A binder for this site on a Clostridium superoxide dismutase faces a mixed chemical problem: it must cover a largely helical surface on which aromatic and aliphatic side chains lie among acidic and basic ones. All structures and binding effects described here are computational estimates that only experiments could confirm.

Target sequence: MITEKKYNFNSLAGFSNELLKAHYDIYVNYINDLNKLWKVSYTPGFRSDDTNHSLMRSLKSKEIYTLNGIKLHELYFENMTGKNTKPYGPILKEIGKQFSSYNNFISYLTEVAISMKGWVILSIDSLDGRFHLFGNDFHDTSAILASHPLMVLDVQEHSYFKDFINDKGKYVETFINNLDWKILNDRFKAYIFQNKLRTLSRSDGDFGVCPFMSMQDTFY

Starting binder sequence: GKTYLSAFPIGDADNKLIVVASNSKTGKYQQVKLDFDDPDSAKAVIKMFDKIIDFDELSKKQKEALIELIEYLEDVDDPEVERLANKLKRKLRR

Backbone model:
């Protein structure tokens, strides 16, 4: 059984309490739904009904959608606090390197956010070790395996419509003004620690190669 | 000796890690819960690295990677963390 996390929205500027509460309630509903799904999945004898293969398909399809919905909303609420909103630290330096400048990154982020209907996610991908800004339309297409999320922005209609109607640009600006750079740096540091420590490990003098640039070394 | 290092997330906390070090030559093993907001946890990680890592077996590249990690621990802005970090970094730079 999993429980919802609590978030303090009091430092946020430009969002109504009505929008924030409605959004949080959607997240809590995903928590409740997943607990129901997992309770059914662990029930003895559940797998013995051949005529209910459509039930298993339905449960498994909903499981990924719901689990990703939870994880994405948690990451989004975590990095949108209205605190530590001035860009700084090692993540800013790396953004400047990989996107040519902070301003160019913000322009790119804004264009992706206006274009997509689901999520925009800044990640480090294990395939090349670089920053990527991903965009998608649904929870079940939002996760990229072995990718480490750094910044998450919800661009689904429920995230902005009550306050911004069709002005996604203003919503994105408001999100950026509330983005918590301490959280982003902590996520980046966590990745760097895991990745760098792996390269320090080796076997006793026999070409001690760290075996870990694998999906198991990336935690979501 | 054989030094093994790893880190992995703690439960539902994205920015907290369990950091593990062992050395099969000396038989030493330790793990530390690292919280990037907690100076005591940063001190514990630095002390664990100093105690367990066989610095003579590290390449120049590995020493540079370890220095970078130690510098991230200094972000906690604590004078004792800074002192311990500088002491360990000088040892790595010899």
């Amino acid at each position: 059984m999993i429980t919802e996390k609590k978030y303090n929205f009091n430092s946020l500027a430009g969002f109504s309490n009505e929008l924030l509460k409605a959004h949080y309630d959607i997240y809590v509903n995903y928590i409740n739904d997943l607990n129901k799904l997992w309770k059914v999945s662990y029930t003895p004898g559940f797998r013995s009904d051949d005529t209910n293969h459509s039930l298993m398909r339905s449960l498994k399809s909903k499981e990924i959608y719901t689990l990703n919905g939870i994880k994405l909303h948690e990451l989004y609420f975590e990095n949108m606090t209205g605190k530590n909103t001035k860009p700084y630290g090692p993540i800013l330096k790396e953004i400047g390197k990989q996107f040519s400048s902070y301003n160019n990154f913000i322009s790119y982020l804004t264009e992706v956010a206006i274009s997509m209907k689901g999520w925009v996610i800044l990640s480090i991908d294990s395939l090349d070790g670089r920053f990527h800004l991903f965009g998608n339309d649904f929870h079940d297409t939002s996760a990229i395996l072995a990718s480490h999320p750094l910044m998450v922005l919800d661009v689904q209609e429920h995230s902005y419509f009550k306050d911004f109607i069709n002005d996604k640009g203003k919503y994105v600006e408001t999100f950026i003004n509330n983005l918590d750079w301490k959280i982003l740096n902590d996520r980046f540091k966590a990745y760097i620690f895991q990745n760098k420590l792996r390269t320090l490990s080796r076997s006793d003098g026999d070409f001690g190669v760290c075996p870990f640039m694998s999906m198991q070394d990336t935690f979501y | 000796g054989k030094t093994y290092l790893s880190a992995f997330p703690i439960g539902d906390a994205d920015n907290k890690l369990i950091v593990v070090a062992s050395n099969s030559k000396t038989g030493k093993y330790q793990q530390v819960k690292l919280d990037f907001d907690d100076p005591d946890s940063a001190k514990a990680v630095i002390k664990m690295f100093d105690k367990i890592i066989d610095f003579d077996e590290l390449s120049k590249k590995q020493k540079e990677a370890l220095i970078e990690l130690i510098e991230y621990l200094e972000d906690v802005d604590d004078p004792e963390v800074e002192r311990l970090a500088n002491k360990l970094k000088r040892k790595l730079r010899r």

The 94-residue minibinder meets the target through three strands, its second helix and several loops, mostly along the target helix running from Lys182 to Ser201. Each candidate carries one or two mutations in the binder and is compared with the running best, initially the starting design.

The first candidate changes aspartate 14 to proline, in a loop where the aspartate lies near the like charge of target Glu78. Predicted affinity is much higher, and this becomes the running best. The binder shifts, and Pro14 rests against target Glu78, Asp186 and Arg187. The gain probably comes from relieving repulsion and adding a compact ring that may also stiffen the loop.

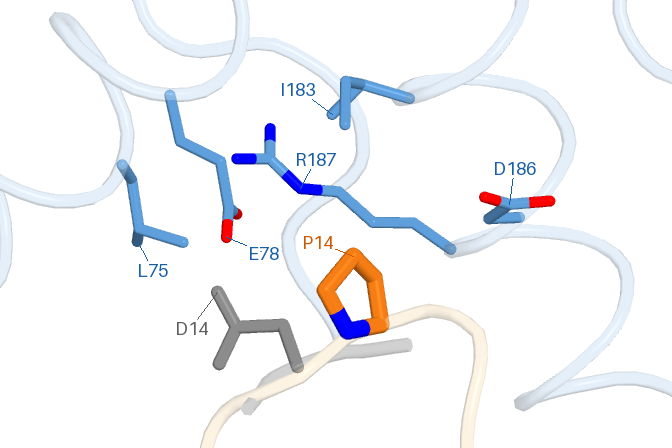
Aspartate 14 (gray) to proline (orange), with target residues including Glu78, Asp186 and Arg187 in blue. Only one of the repeated predictions is pictured each time, with dashes for its possible hydrogen bonds; the discussion ignores those that don't recur across predictions.

In the second helix, leucine 69 to tyrosine replaces a side chain nestled among target Ile192, Phe193, Lys196 and Leu197. The calculation strongly disfavors it. Tyr69 keeps the other partners but loses Ile192, suggesting that a flat, polar-tipped ring fits here less well than branched leucine.

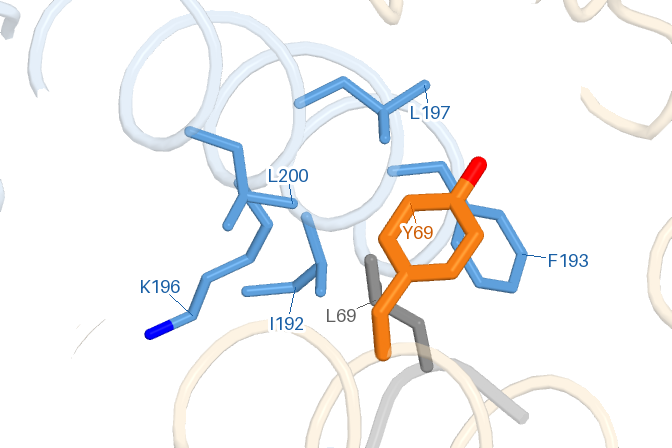
Leucine 69 to tyrosine, among target Ile192, Phe193, Lys196 and Leu197.

Aspartate 37 to asparagine neutralizes a loop residue that forms a salt bridge with target Lys182 but also sits near target Asp186. The result is a large predicted loss. Asn37 hydrogen-bonds to Lys182, the binder moves, and its Leu5 leaves target Leu200. The salt bridge apparently outweighs any repulsion from the neighboring acid.

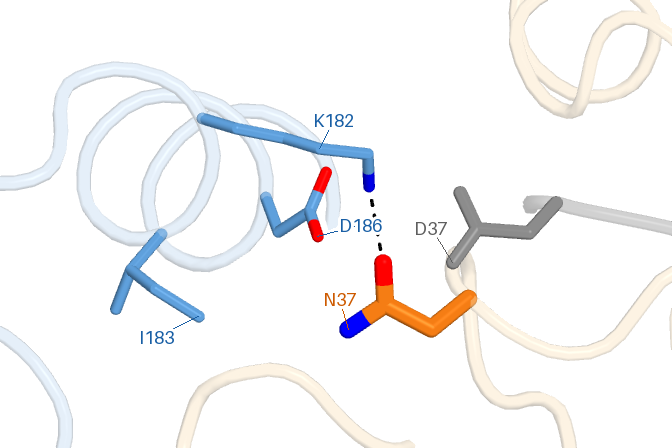
Aspartate 37 to asparagine, beside target Lys182, Ile183 and Asp186.

The next candidate combines proline 14 to asparagine with tyrosine 29 to phenylalanine. The proline touches target Glu78, Asp186 and Arg187, whereas the third-strand tyrosine has no consistent partner. The modelled interaction gets much weaker. Asn14 lies against target His148 and Arg187, and Phe29 reaches target Pro211. Loss of the proline's fit is a plausible cause, although the two effects cannot be separated.

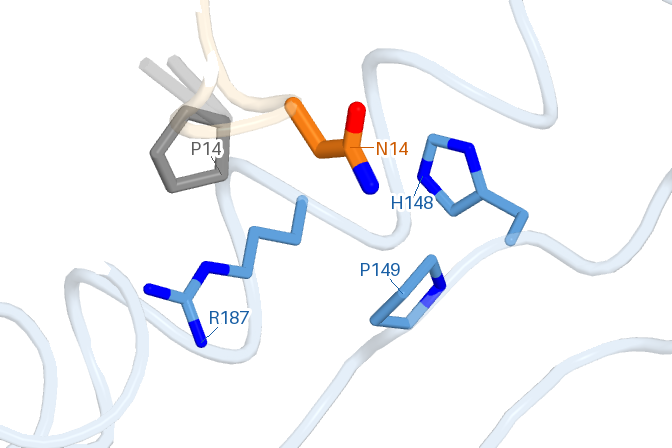
Proline 14 to asparagine near target His148, Pro149 and Arg187, with the old binder superimposed on the new pose.

Leucine 5 to isoleucine is paired with proline 14 to aspartate. The first-strand leucine contacts target Leu197 and Leu200 and makes a backbone hydrogen bond to Ser201, while the proline adjoins target Glu78. This pair is predicted to be very harmful. No reliable placement of the binder emerges, so new contacts cannot be assigned, though renewed repulsion at position 14 may contribute.

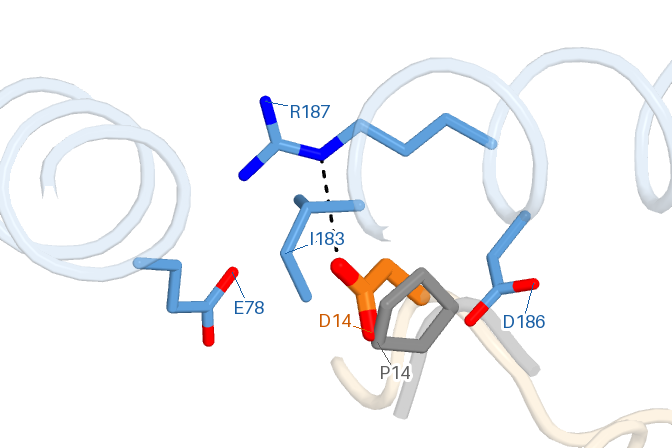
Proline 14 to aspartate, with target Glu78, Ile183, Asp186 and Arg187.

Another candidate changes aspartate 37 to glutamine and leucine 73 to aspartate, altering the partner of target Lys182 and a second-helix contact with target Phe193. Predicted affinity is far lower. The binder shifts, and both new side chains only graze the target. Losing a salt bridge and putting a carboxylate beside an aromatic ring could each be costly.

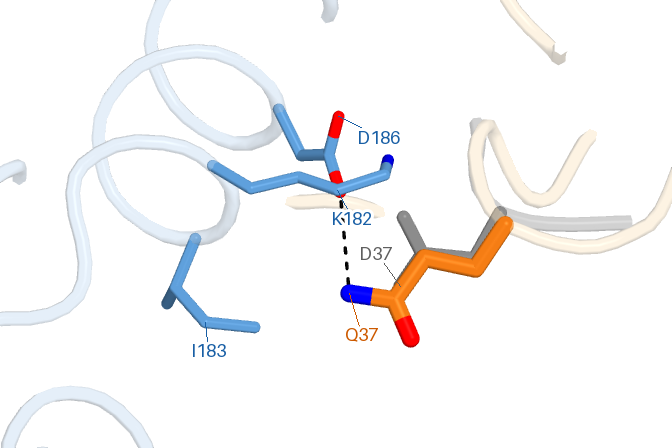
Aspartate 37 to glutamine near target Lys182, Ile183 and Asp186, with the old binder overlaid on the new pose.

Serine 6 to glutamate lengthens a first-strand residue that just brushes target Leu197. The mutation is predicted to be harmless but offers no advantage, and it is not kept. Glu6 forms a salt bridge with target Arg198, whose benefit may be offset by the cost of drawing both charges partly out of water.

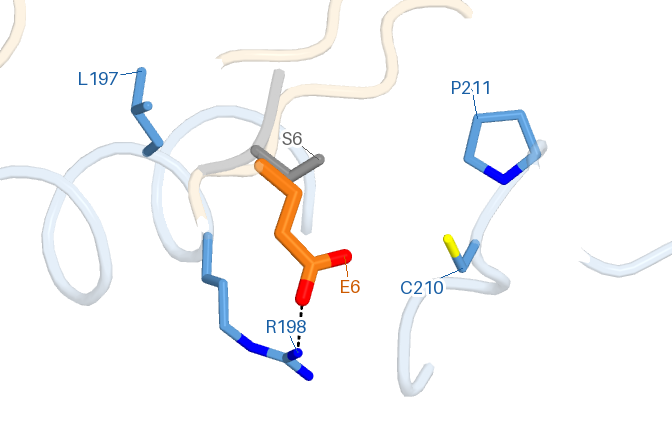
Serine 6 to glutamate, beside target Leu197 and Arg198.

Lysine 2 to tyrosine and proline 14 to arginine alter two loop residues, the first in glancing contact with target Asp206, the second seated against target Glu78, Asp186 and Arg187. Together they are strongly disfavored by the calculation. Tyr2 finds no stable partner, and Arg14 touches target Pro149 instead. The arginine forms no salt bridge with either acid, so it may give up the proline's fit for little return.

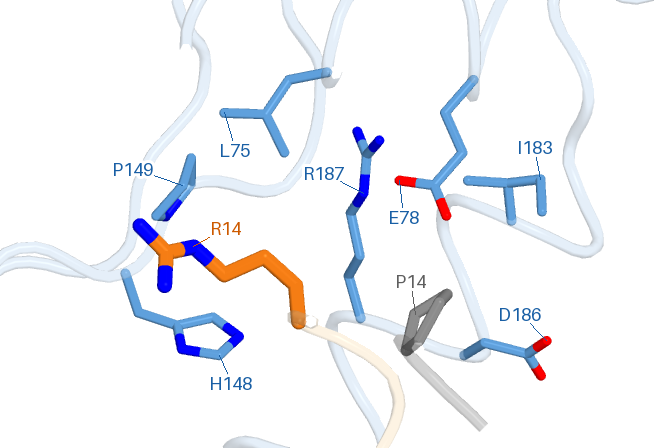
Proline 14 to arginine, with target Glu78, Pro149, Asp186 and Arg187.

Valine 20 to arginine comes with alanine 65 to aspartate. The second-strand valine has no lasting target contact, and the second-helix alanine scarcely reaches target Lys196 and Leu200. The modelled interaction gets stronger, and both mutations join Pro14 in the running best. Arg20 lies against target Asp217 and hydrogen-bonds to its backbone, while Asp65 forms a salt bridge with target Lys196. Either new contact could explain the gain.

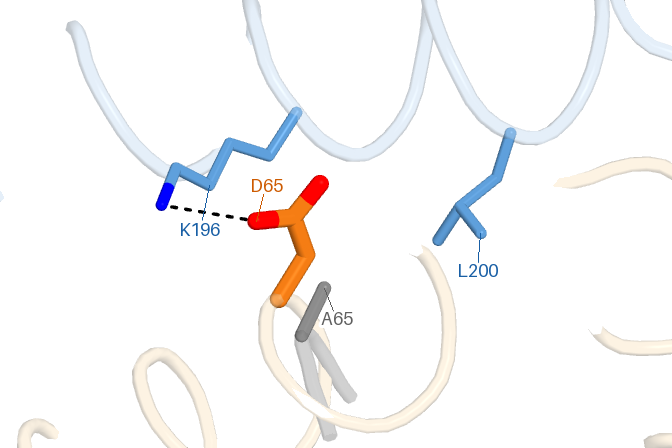
Alanine 65 to aspartate, beside target Lys196 and Leu200.

The next mutations are alanine 7 to arginine, in the first strand, and tyrosine 72 to methionine, in the second helix. The alanine touches target Phe193 and Gln194, and the tyrosine spans target Pro90, Lys189, Ile192 and Phe193. A large predicted loss follows. Arg7 hydrogen-bonds to Gln194, but Met72 misses Pro90, and binder Leu69 loses Ile192. Crowding at position 7 or reduced coverage at 72 may be responsible.

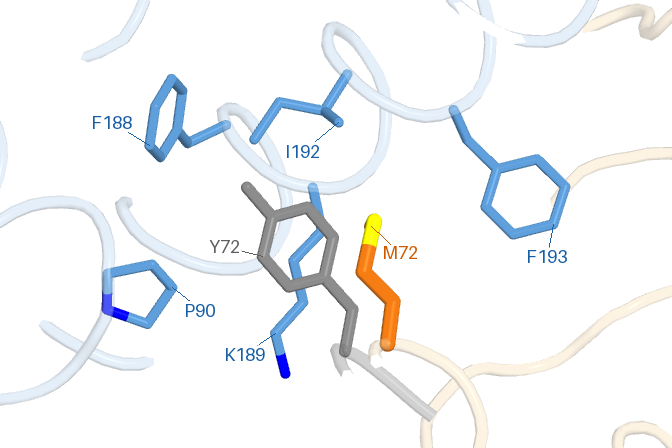
Tyrosine 72 to methionine, among target Pro90, Lys189, Ile192 and Phe193.

Asparagine 15 to serine shortens a loop residue lying against target Asp186. Predicted affinity is essentially unchanged, so the asparagine stays. Ser15 keeps the same contact, which suggests that the amide itself is not needed.

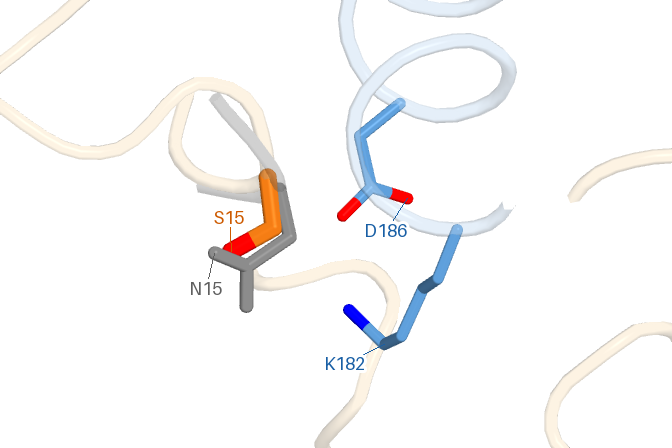
Asparagine 15 to serine, near target Lys182 and Asp186.

Glutamine 62 to methionine makes a second-helix neighbor of target Leu200 more hydrophobic. The calculation shows no clear preference, and the running best stands. Met62 still touches Leu200, but the binder shifts and its Leu5 loses that residue, perhaps cancelling any benefit.

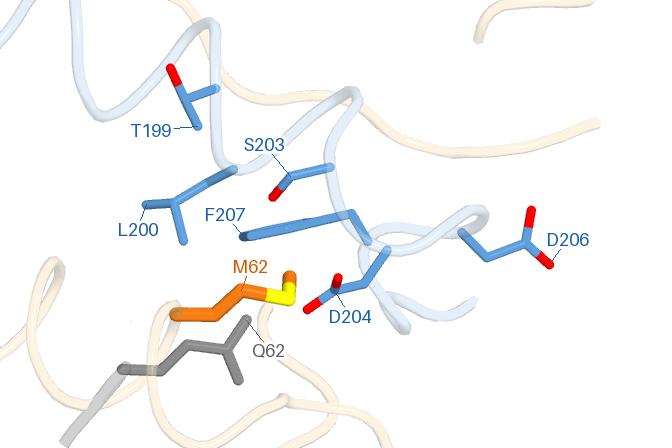
Glutamine 62 to methionine, with target Thr199, Leu200 and Phe207.

Phenylalanine 36 to arginine replaces a loop aromatic that covers target Asp186, Lys189, Ala190 and Phe193. The modelled interaction becomes far weaker. Arg36 retains only Asp186 and Lys189, and in the shifted complex binder Pro14 loses target Glu78 and Asp186. A charged side chain is probably a poor cover for the nonpolar surface of Ala190 and Phe193.

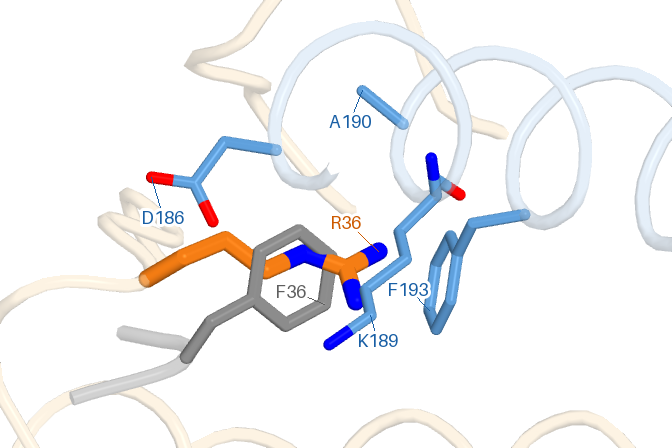
Phenylalanine 36 to arginine, with target Asp186, Lys189, Ala190 and Phe193.

Arginine 20 to glutamine and aspartate 75 to glutamine remove two charges. The arginine bonds to the backbone of target Asp217, and the second-helix aspartate pairs with target Lys189. The combination is predicted to be harmless, without a gain, and is not carried forward. Gln20 has no steady partner, while Gln75 hydrogen-bonds to Lys189. This hints that binder Asp65 matters more than Arg20, although opposing effects here cannot be excluded.

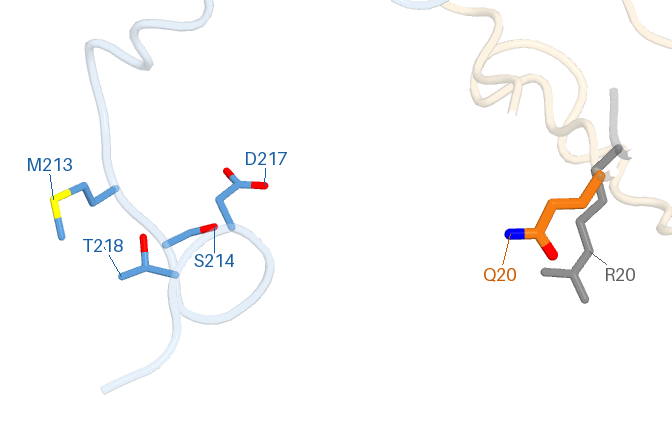
Arginine 20 to glutamine, near target Asp217 and Thr218.

Leucine 5 to threonine and leucine 69 to phenylalanine change two neighbors of target Leu197. The former leucine also contacts target Leu200 and Ser201, and the latter Ile192, Phe193 and Lys196. Predicted affinity is much lower. Thr5 keeps its contacts and adds hydrogen bonds to Ser201 and the Leu197 backbone, but Phe69 loses Ile192 and Lys196. The parallel with tyrosine suggests a poor aromatic fit at 69, though threonine may share the cost.

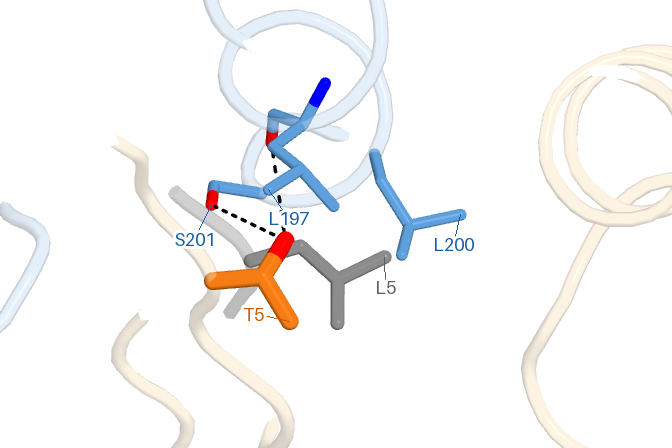
Leucine 5 to threonine, beside target Leu197, Leu200 and Ser201.

Alanine 7 to methionine accompanies leucine 17 to methionine, in the second strand. Both original residues touch target Phe193 and Gln194, and the leucine also meets Ala190. The pair is heavily disfavored by the calculation. Met7 contacts target Ala190, Gln194 and Leu197 but leaves Phe193, and Met17 loses Gln194. Two long, flexible side chains may compete for limited space.

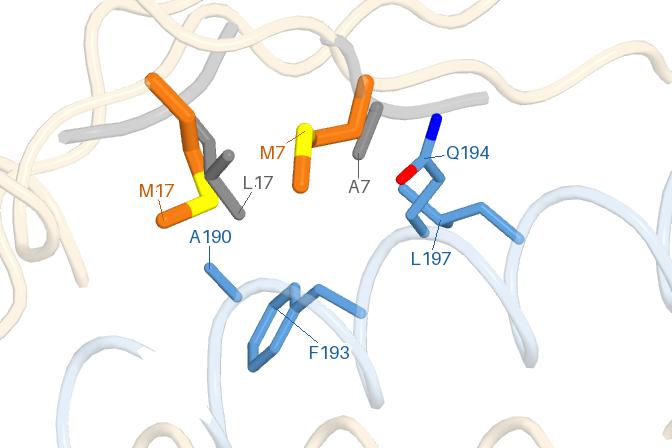
Alanine 7 and leucine 17 to methionine, with target Ala190, Phe193, Gln194 and Leu197.

Proline 14 to isoleucine is combined with glutamine 62 to glutamate. The proline lies against target Glu78, Asp186 and Arg187, and the glutamine against Leu200. The outcome is a predicted loss, and neither is kept. Ile14 touches target Leu75, Pro149 and Arg187, while Glu62 retains Leu200 and adds a salt bridge to target Arg202. Hydrophobicity alone may not replace proline's shape, although the glutamate's effect is not isolated.

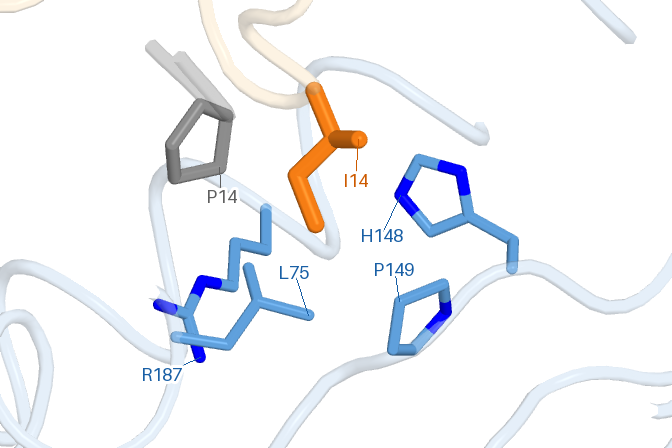
Proline 14 to isoleucine near target Leu75, Pro149 and Arg187, with the old binder superimposed on the new pose.

The best design overall carries aspartate 14 to proline, valine 20 to arginine and alanine 65 to aspartate. Its predicted affinity is far higher than that of the start, and its interface is modelled with confidence.

Final binder sequence: GKTYLSAFPIGDAPNKLIVRASNSKTGKYQQVKLDFDDPDSAKAVIKMFDKIIDFDELSKKQKEDLIELIEYLEDVDDPEVERLANKLKRKLRR

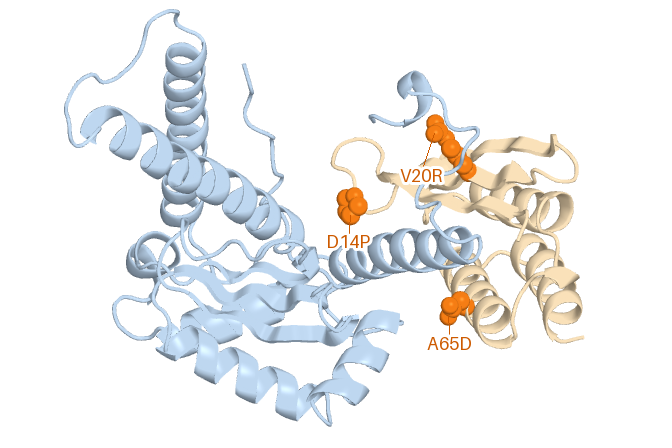
The final complex, with the target pale blue, the binder pale orange and the side chains that differ from the start as orange spheres.

For this target, the predictions favor a closely fitted nonpolar cover over Ala190, Ile192, Phe193, Leu197 and Leu200. The clearest preferences in the binder are phenylalanine over arginine at 36 and leucine over an aromatic ring at 69. Small Ala7, aromatic Tyr72 and leucines 5, 17 and 73 extend this cover, although the evidence for them comes only from paired mutations.

Around that center, the predictions favor proline at binder position 14, beside target Glu78 and Asp186, and aspartate at 37, opposite target Lys182. Binder Asp65, facing target Lys196, is favored together with Arg20, which appears more replaceable. Binder positions 6, 15, 62 and 75 tolerate at least some change. The calculations argue against an acid at 14, charges on the nonpolar center, and giving up close packing for extra hydrogen bonds or salt bridges.